# Reading an Interface Through Its Mutants: A DUF2442 Domain Target

The target is a DUF2442 domain-containing protein from an unclassified Ignavibacteriota bacterium.

Target sequence: MTKYPKIIDAKAKSPYVIEVLFDNQITKIYDFEPLLSDANFRILNEFNVFKNFSISAGGYGLEWNEDLDISESELWVNGKERE

Starting binder, a 94-residue minibinder and the first template: MKREELRELVFEVFRELGASEEEIEETWREFEEEIGEVPEEKFDELRPRLEKLLEAGKTANDIVQFLYLVEWYLVDGIDEEEFERYFEKLLARR

The predicted pose of the binder on its target:
Amino acid sequence: MTKYPKIIDAKAKSPYVIEVLFDNQITKIYDFEPLLSDANFRILNEFNVFKNFSISAGGYGLEWNEDLDISESELWVNGKERE
Amino acid sequence: MKREELRELVFEVFRELGASEEEIEETWREFEEEIGEVPEEKFDELRPRLEKLLEAGKTANDIVQFLYLVEWYLVDGIDEEEFERYFEKLLARR
Repeated sequence: MTKYPKIIDAKAKSPYVIEVLFDNQITKIYDFEPLLSDANFRILNEFNVFKNFSISAGGYGLEWNEDLDISESELWVNGKERE
Repeated sequence: MKREELRELVFEVFRELGASEEEIEETWREFEEEIGEVPEEKFDELRPRLEKLLEAGKTANDIVQFLYLVEWYLVDGIDEEEFERYFEKLLARR
């Protein structure tokens, strides 16, 4: 079983980027723009909604509402490491 | 430009685009808190960029994104080349 680093901090950046700090001290940049055309993620086109997420207990994901979240594994696997 | 002058400019732009006073105040408070102290000369280049966004028909939502991009740049989260690339993306959307 592969364990992924857990989220300890995250902040919205622009346009539609989230900078995520993981518990292994690596920061990754995740571009949400490709997801914004998906009906499930369309509400995030409103940047004031996009920027107002919370970190799930234990750092297992980011949550915008009851029906919309993204896992730490997605952010880790498909995020780009910041130098 | 002085920080107060930038505030007035940003408020004027948001009002022109129909944002509520509450939204504008919250957005400005968050921006000002995040940038902390920066040399005020860095604010001078923001006016022509805001003018470009308005000329391109951008919305209040786009101006919020612009402020977040500026913040990222002013706190050295991205360099000038990255800032310009993201700004061009923002300008070209829609």

Every structure and binding outcome here is computed; nothing has been measured.

## Helices 2 and 4 beside Lys51 and Ser14

Problem: The first mutant is Glu23Asp/Glu30Asp/Phe66Leu/Leu90Ile. In the template, binder Glu30 on helix 2 forms a salt bridge with the target's Lys51. Phe66 on helix 4 only grazes target Ser14, while Glu23 and Leu90 have no steady partner. If you can, please tell me: with this variant, does the binder become less sticky toward the target?

Solution: No, it is predicted to become stickier, and all four substitutions enter the template. Asp30 keeps the salt bridge with Lys51, and the binder's unchanged Glu26 gains one to the same lysine. Leu66 still grazes Ser14, and Ile90 lightly meets Ser14 and Pro15. The extra negative charge near Lys51 may help, but the four substitutions cannot be separated.

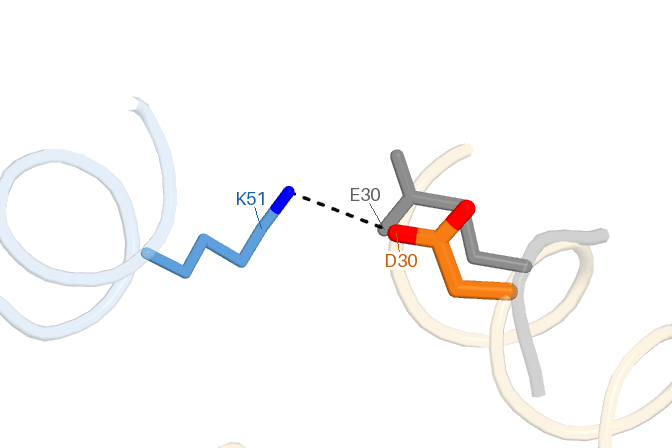
Close-up of Glu30Asp with the target's Lys51; the old side chain is gray, the new one orange and the target blue. These views use one predicted model apiece and draw its polar contacts as dashes; some don't hold up in repeat predictions, and the text doesn't count them.

Problem: The next mutant is Asp30Glu/Leu66Val/Tyr68Arg/Lys89Ile. Asp30 holds its salt bridge with target Lys51, and Leu66 lightly touches Ser14. Tyr68, on helix 4, lies against the target's Phe47 and Lys51. Lys89, on helix 5, rests on Pro15 and pairs with Asp31. State how these substitutions alter the interaction between the binder and the target.

Solution: The interaction is predicted to be greatly diminished, and the template stays as it was. The model finds no reliable placement for this binder, so there are no new contacts to read. One plausible cause is Arg68, which would bring positive charge toward Lys51.

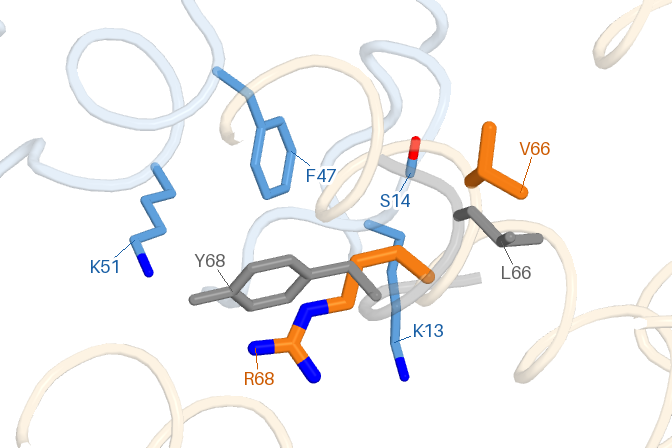
Close-up of Tyr68Arg and Leu66Val with the target's Lys13, Ser14, Phe47 and Lys51.

Problem: Now consider Glu34Ser/Leu69Ile/Gly77Asp. Glu34 on helix 2 forms a salt bridge with target Lys11, Leu69 on helix 4 sits against Ser14, and the backbone of loop residue Gly77 hydrogen-bonds to the target's Arg82. Would swapping the template for this variant improve our hit against the target?

Solution: No, the prediction is a severe setback, and the template is kept. Again the modelled complex has no trustworthy pose. Serine cannot replace glutamate's charge opposite Lys11, which may contribute, but nothing here isolates that loss from the other two changes.

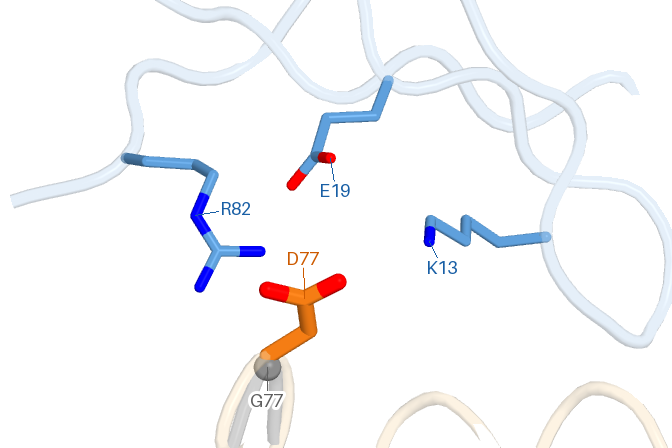
Close-up of Gly77Asp, laid onto the earlier design's pose, with the target's Lys13, Glu19 and Arg82.

## Position 65 and Its Neighbors, near Tyr16 and Phe47

Problem: This mutant is Gln65Met/Asp76Arg, both on helix 4. Gln65 hydrogen-bonds to target Tyr16, lies against Tyr16 and Phe47, and uses its backbone to hydrogen-bond to Ser14. Asp76 has no steady contact. Does the variant outperform the template at binding?

Solution: Yes, it is predicted to outperform, and both substitutions are carried forward. Met65 gives up the side-chain hydrogen bond but keeps the backbone one, and it now covers Pro15 as well as Tyr16 and Phe47. A greasy side chain plausibly suits that surface better. Arg76 sits near Lys11, a like charge, so it offers no obvious benefit. Elsewhere, Tyr68 and Trp72 gain hydrogen bonds to the backbone of target Ala12, while Glu26 loses its salt bridge.

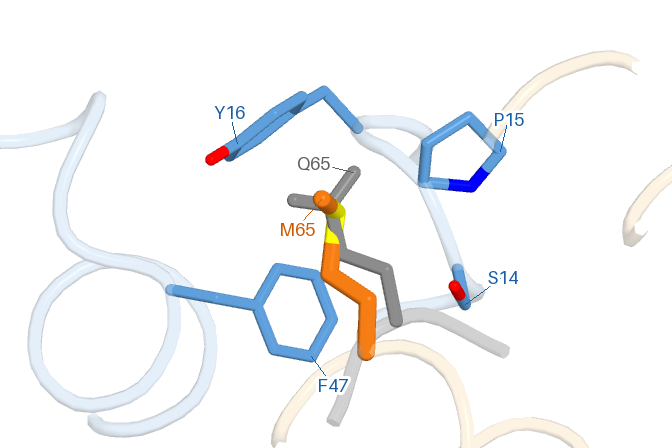
Close-up of Gln65Met with the target's Ser14, Pro15, Tyr16 and Phe47.

Problem: Take Val64Ile/Met65Asn. Val64 on helix 4 nestles against target Phe47 and Asn48, and its neighbor Met65 covers Pro15, Tyr16 and Phe47. Would the variant hurt the binder's grip on the target?

Solution: Yes, it is predicted to weaken binding badly, so the template does not change. No dependable pose emerges. Asparagine is shorter and more polar than methionine, a likely poor match for Pro15 and Phe47, though the part played by Ile64 stays unknown.

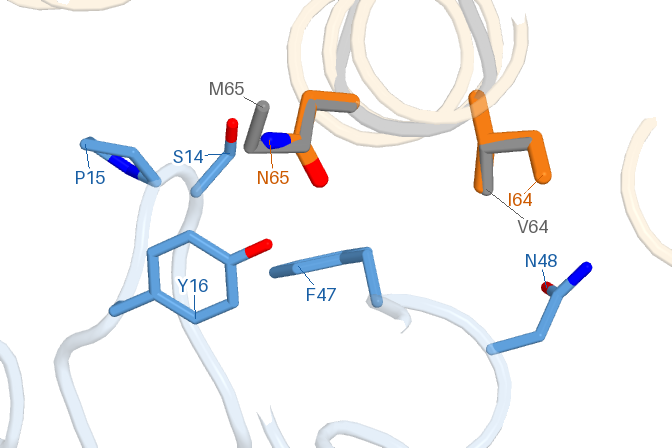
Close-up of Met65Asn and Val64Ile, laid onto the earlier design's pose, with the target's Ser14, Pro15, Tyr16, Phe47 and Asn48.

Problem: The mutant Tyr68Phe/Lys89Leu alters helices 4 and 5. Tyr68 hydrogen-bonds to the backbone of target Ala12 and lies against Ala12, Phe47 and Lys51. Lys89 rests on Pro15. Assess whether the pair damages binding to the target.

Solution: It does; binding is predicted to suffer, though less drastically than in the previous mutant, and the template stands. Phe68 keeps its neighbors and adds Lys13 and Ser14, while Leu89 stays on Pro15. Phenylalanine has no hydroxyl, so the hydrogen bond to Ala12 is gone. That may account for some of the loss, as may the missing charge at position 89.

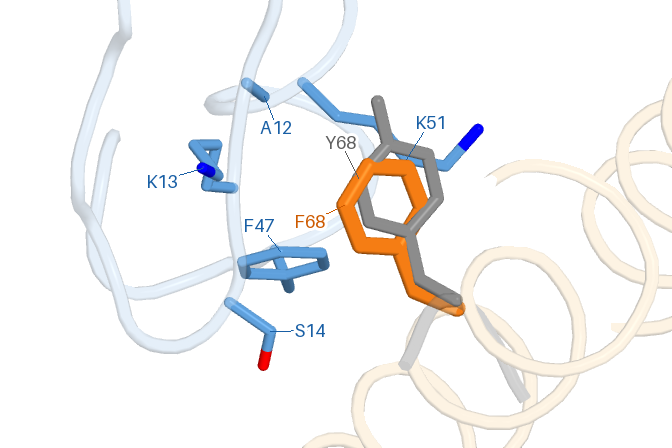
Close-up of Tyr68Phe with the target's Ala12, Lys13, Ser14, Phe47 and Lys51.

## Positions 61 and 93, around Tyr16, Glu33 and Asn45

Problem: Here the mutant is Asn61Tyr/Arg93His. Asn61 on helix 4 hydrogen-bonds to target Tyr16 and to the backbone of Asn45 and Phe47. Arg93, near the binder's C-terminus, lies on Pro15 and Tyr16 and forms a salt bridge with Glu33. If you can, please tell me: does the binder become less sticky toward the target?

Solution: Yes, much less sticky by prediction, and the template is retained. The binder shifts on the target. Tyr61 loses all of Asn61's hydrogen bonds and leans on Asn48 instead. His93 hydrogen-bonds to Tyr16 but no longer pairs with Glu33. Tyrosine is probably too bulky for asparagine's place.

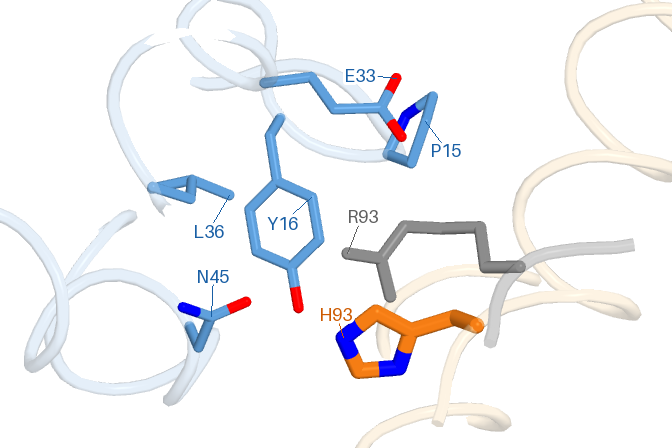
Close-up of Arg93His with the target's Pro15, Tyr16, Glu33, Leu36 and Asn45.

Problem: The mutant Met65Gln/Glu82Ala puts the starting residue back at position 65. Met65 covers target Pro15, Tyr16 and Phe47, and Glu82 on helix 5 forms a salt bridge with Lys13. State how the substitutions alter the interaction between the binder and the target.

Solution: The interaction is predicted to be strongly diminished, so neither substitution is kept. Gln65 touches the same residues as Met65, and its backbone bond to Ser14 survives. Ala82 touches nothing steadily. Losing a negative charge opposite Lys13 is a reasonable suspect, but glutamine's polarity could matter too.

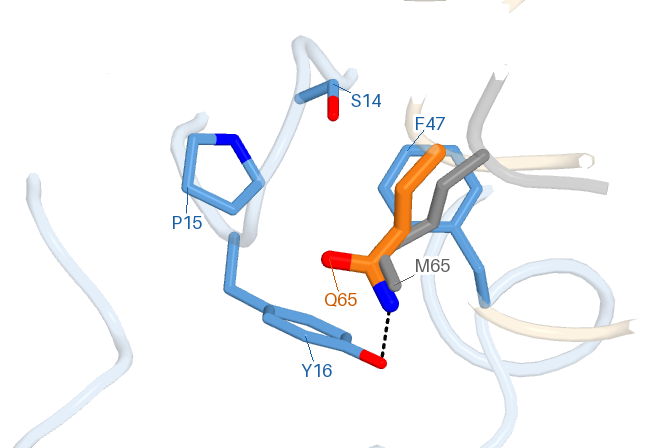
Close-up of Met65Gln with the target's Ser14, Pro15, Tyr16 and Phe47.

Problem: Consider Asn61Gln/Arg93Glu. Asn61 has its hydrogen bonds to target Tyr16 and to the backbone of Asn45 and Phe47; Arg93 has its salt bridge with Glu33. Would swapping the template for this variant improve our hit against the target?

Solution: No, it is a large predicted setback, and the template holds. The model cannot place the binder with confidence. Glu93 would set negative charge against the target's Glu33, a likely source of repulsion, while the effect of the longer Gln61 cannot be judged separately.

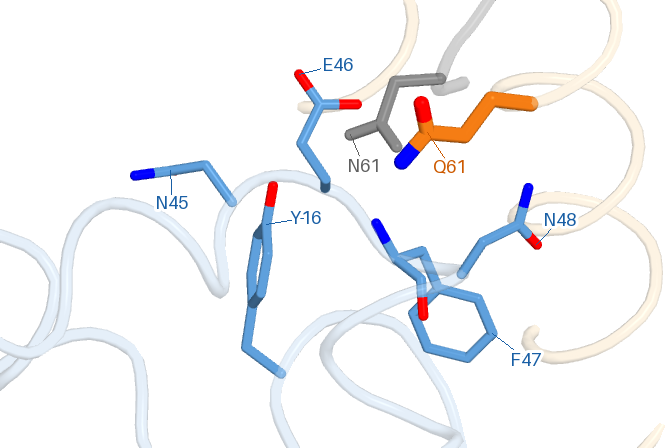
Close-up of Asn61Gln with the target's Tyr16, Asn45, Glu46, Phe47 and Asn48.

Problem: A broader mutant is Asp30Ser/Asn61Asp/Val64Gln/Arg93Lys. Asp30 is now only in light contact with target Lys51. Asn61 and Arg93 hold the partners just described, and Val64 sits against Phe47 and Asn48. Does the variant outperform the template at binding?

Solution: No, it is predicted to underperform, plainly but not drastically, and the template is unchanged. The pose shifts. Ser30 has no steady contact, and Asp61 hydrogen-bonds to the backbone of Phe47 and Asn48 but loses Tyr16. Gln64 touches Phe47 and Lys51. Lys93 reaches Tyr16 without pairing with Glu33, so positive charge alone does not seem to restore arginine's role.

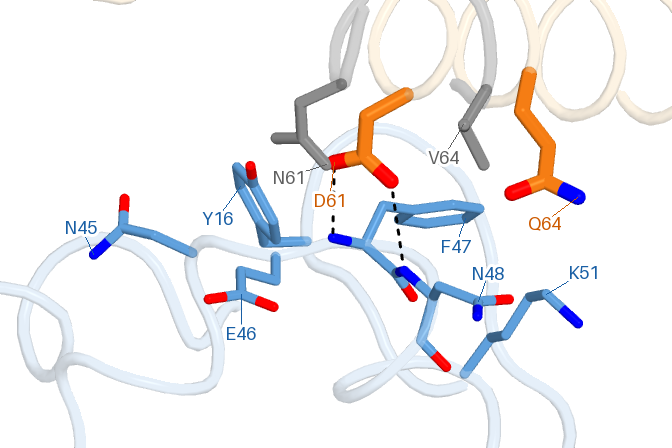
Close-up of Asn61Asp and Val64Gln with the target's Tyr16, Asn45, Glu46, Phe47, Asn48 and Lys51.

## Helix 5 and the Pro15 Edge

Problem: This mutant is Met65Asn/Tyr86Gln/Ile90Asn/Arg93Leu. Met65 covers target Pro15, Tyr16 and Phe47. On helix 5, Tyr86 lies against Lys13 and Ile90 brushes Ser14. Arg93 pairs with Glu33. Would the variant hurt the binder's grip on the target?

Solution: Yes, it is predicted to weaken binding severely, and the template stays put. No credible pose results. Two greasy side chains become polar and an arginine loses its charge, so each change plausibly removes a favorable match, but their shares are unknown.

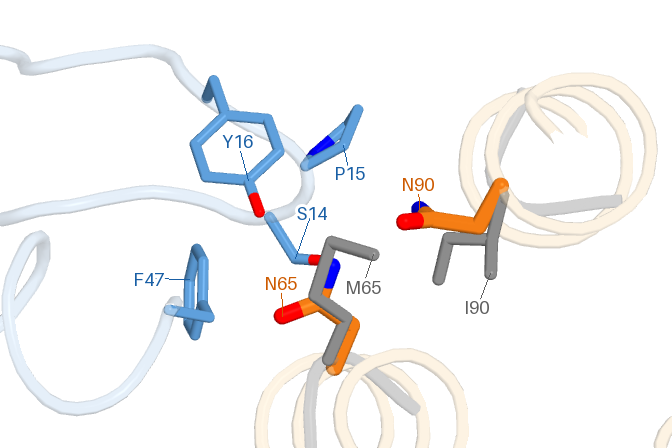
Close-up of Met65Asn and Ile90Asn, laid onto the earlier design's pose, with the target's Ser14, Pro15, Tyr16 and Phe47.

Problem: Next comes Asn61Glu/Met65Glu/Tyr86Lys/Arg93Lys. The residues replaced are the hydrogen-bonding Asn61, the greasy Met65, Tyr86 beside target Lys13, and Arg93 with its salt bridge to Glu33. Assess whether this set damages binding to the target.

Solution: It does; binding is predicted to suffer greatly, and the template remains. The pose shifts. Glu61 keeps only Asn48, while Glu65 touches Pro15 and Phe47 and hydrogen-bonds to Tyr16. Lys86 gains a salt bridge with Glu33, and Lys93 hydrogen-bonds to Tyr16 and the backbone of Asn45. These new polar links do not rescue the design, perhaps because a charged Glu65 suits Pro15 and Phe47 poorly.

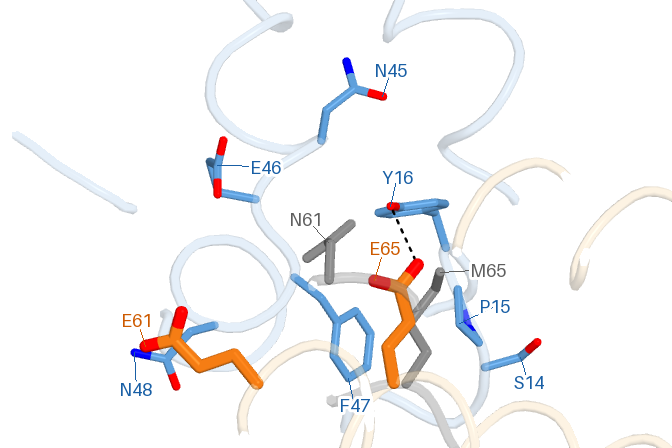
Close-up of Met65Glu and Asn61Glu with the target's Ser14, Pro15, Tyr16, Asn45, Glu46, Phe47 and Asn48.

Problem: The mutant Glu34Arg/Val64Phe/Arg76Glu mixes charge and size. Glu34 has no steady contact in the current template, Val64 sits against target Phe47 and Asn48, and Arg76 lies near the like-charged Lys11. If you can, please tell me: does the binder become less sticky toward the target?

Solution: Yes, far less sticky by prediction, so the template is not updated. Arg34 still touches nothing steadily. Glu76 forms a salt bridge with Lys13 but also sits near Glu19, another negative charge. Phe64 touches Asn48 and loses Phe47; its extra bulk may fit badly there.

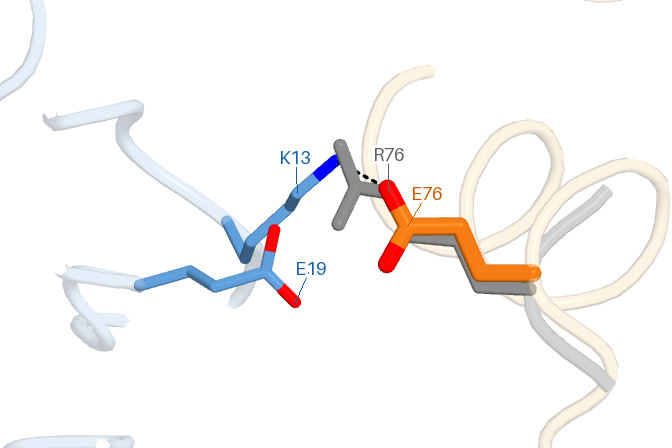
Close-up of Arg76Glu, with the old binder laid onto the new pose, and the target's Lys13 and Glu19.

Problem: Now Val64Asn/Tyr68Thr/Lys89Trp. Val64 meets target Phe47 and Asn48, Tyr68 reaches Ala12, Phe47 and Lys51, and Lys89 rests on Pro15. State how the substitutions alter the interaction between the binder and the target.

Solution: The interaction is predicted to be sharply diminished, and the template is kept. Asn64 touches Phe47 and hydrogen-bonds to Asn48. Trp89 spreads over Pro15, Tyr16 and Glu33. Thr68, however, keeps only Phe47, and its small side chain probably cannot cover what tyrosine's ring does.

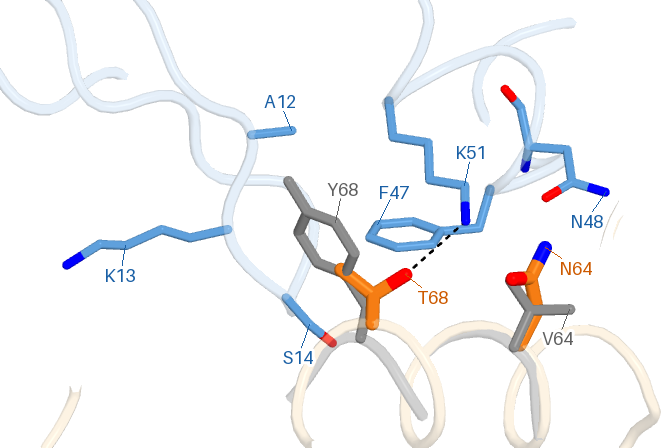
Close-up of Tyr68Thr and Val64Asn with the target's Ala12, Lys13, Ser14, Phe47, Asn48 and Lys51.

## Helix 4, from Ser14 to Lys51

Problem: The mutant Phe14Met/Ser20Pro/Leu69Ala mostly changes residues away from the target. Phe14 on helix 1 and Ser20 in a loop have no steady contact, and Leu69 on helix 4 only skims target Ser14. Would swapping the template for this variant improve our hit against the target?

Solution: Yes, a large predicted improvement, and all three substitutions join the template. None of the new residues touches the target steadily. Elsewhere, Glu26 settles on Asn48, Asp30 hydrogen-bonds to Asn52 and Asn61 gains contact with Phe47, while Met65, Tyr68 and Trp72 lose hydrogen bonds. The contacts do not explain so large a gain; the smaller Ala69 may let the helices sit differently.

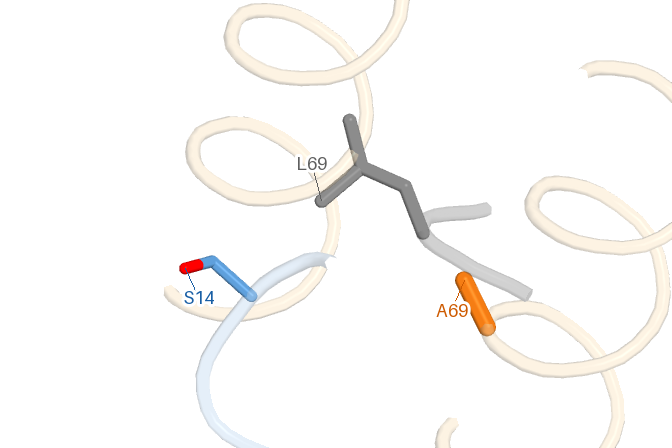
Close-up of Leu69Ala with the target's Ser14.

Problem: Consider Met65Leu/Trp72Ala, both on helix 4. Met65 covers target Pro15, Tyr16 and Phe47, and Trp72 lies over Lys11 and Ala12. Does the variant outperform the template at binding?

Solution: No, it is predicted to underperform by a wide margin, and the template stays. Leu65 keeps Tyr16 and Phe47 but loses Pro15, and Ala72 has no steady contact. Tyr68 regains its hydrogen bond to Ala12, which is not enough. Losing tryptophan's large surface is a likely cause, though Leu65 may contribute.

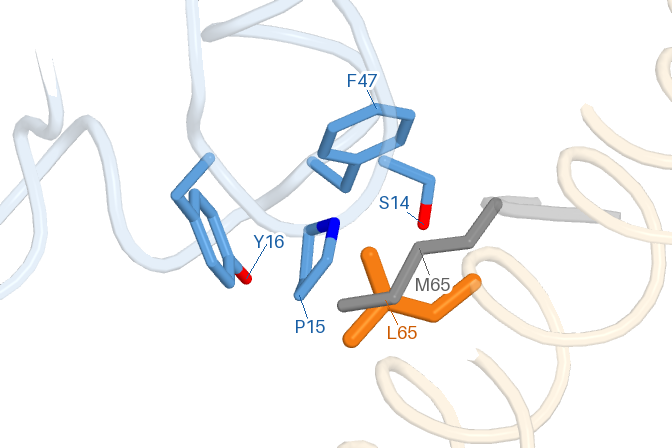
Close-up of Met65Leu with the target's Ser14, Pro15, Tyr16 and Phe47.

Problem: Take Glu26Ile/Asp30Asn/Tyr68Arg/Ile90Leu. Glu26 rests on target Asn48. Asp30 has a salt bridge with Lys51 and a hydrogen bond to Asn52. Tyr68 lies on Ala12, Phe47 and Lys51, and Ile90 on Pro15. Would the variant hurt the binder's grip on the target?

Solution: Yes, it is predicted to weaken binding severely, and the template is unchanged. The model gives no reliable pose. Near Lys51, the mutant removes two negative charges and adds a positive one, a likely electrostatic penalty.

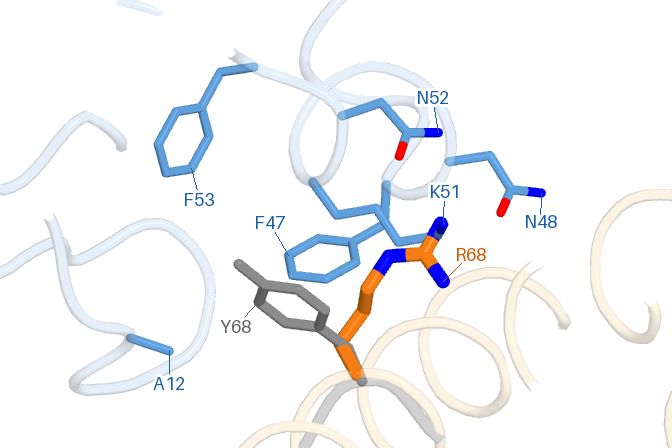
Close-up of Tyr68Arg, laid onto the earlier design's pose, with the target's Ala12, Phe47, Asn48, Lys51, Asn52 and Phe53.

## The Final Template

The best predicted design is the mutant that added Phe14Met/Ser20Pro/Leu69Ala to the earlier gains. It is predicted to bind far better than the starting binder.

Final sequence: MKREELRELVFEVMRELGAPEEDIEETWRDFEEEIGEVPEEKFDELRPRLEKLLEAGKTANDIVMLLYAVEWYLVRGIDEEEFERYFEKILARR

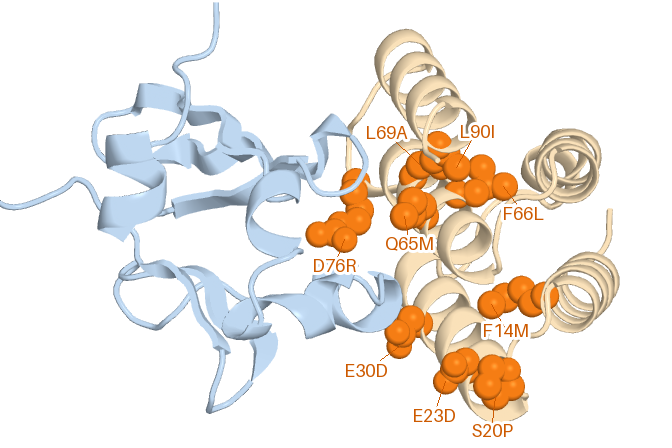
The whole final complex, with the target pale blue, the binder pale orange, and the side chains that differ from the start shown as orange spheres.

## What This Target Wants from a Binder

Substitutions always arrive in groups, so these lessons are what the predictions favor, not isolated effects.

Helix 4 carries the center. Position 61 favors asparagine, small and uncharged, hydrogen-bonding to Tyr16 and the backbone of Asn45 and Phe47; tyrosine, glutamine, aspartate and glutamate all appear in weaker mutants. Position 64 favors compact valine near Phe47 and Asn48. Position 65 favors methionine over Pro15, Tyr16 and Phe47, with asparagine, glutamate, leucine and a return to glutamine all in losing sets.

Position 68 favors tyrosine. Avoid arginine near Lys51, and expect threonine to cover too little. Its hydrogen bond to Ala12 is not essential, since the best design lacks it. Position 72 favors a broad tryptophan over Lys11 and Ala12.

Around this core, charge should complement the target. An acid at position 30 suits Lys51, and Glu82 suits the Lys11 and Lys13 side. Arg93 suits Glu33 and Tyr16; histidine, lysine, leucine and glutamate there all accompany losses. On helix 5, Lys89 and Ile90 serve the Pro15 edge in the best design.

Finally, new contacts alone do not promise a better binder, and residues that never touch the target can accompany a large predicted gain.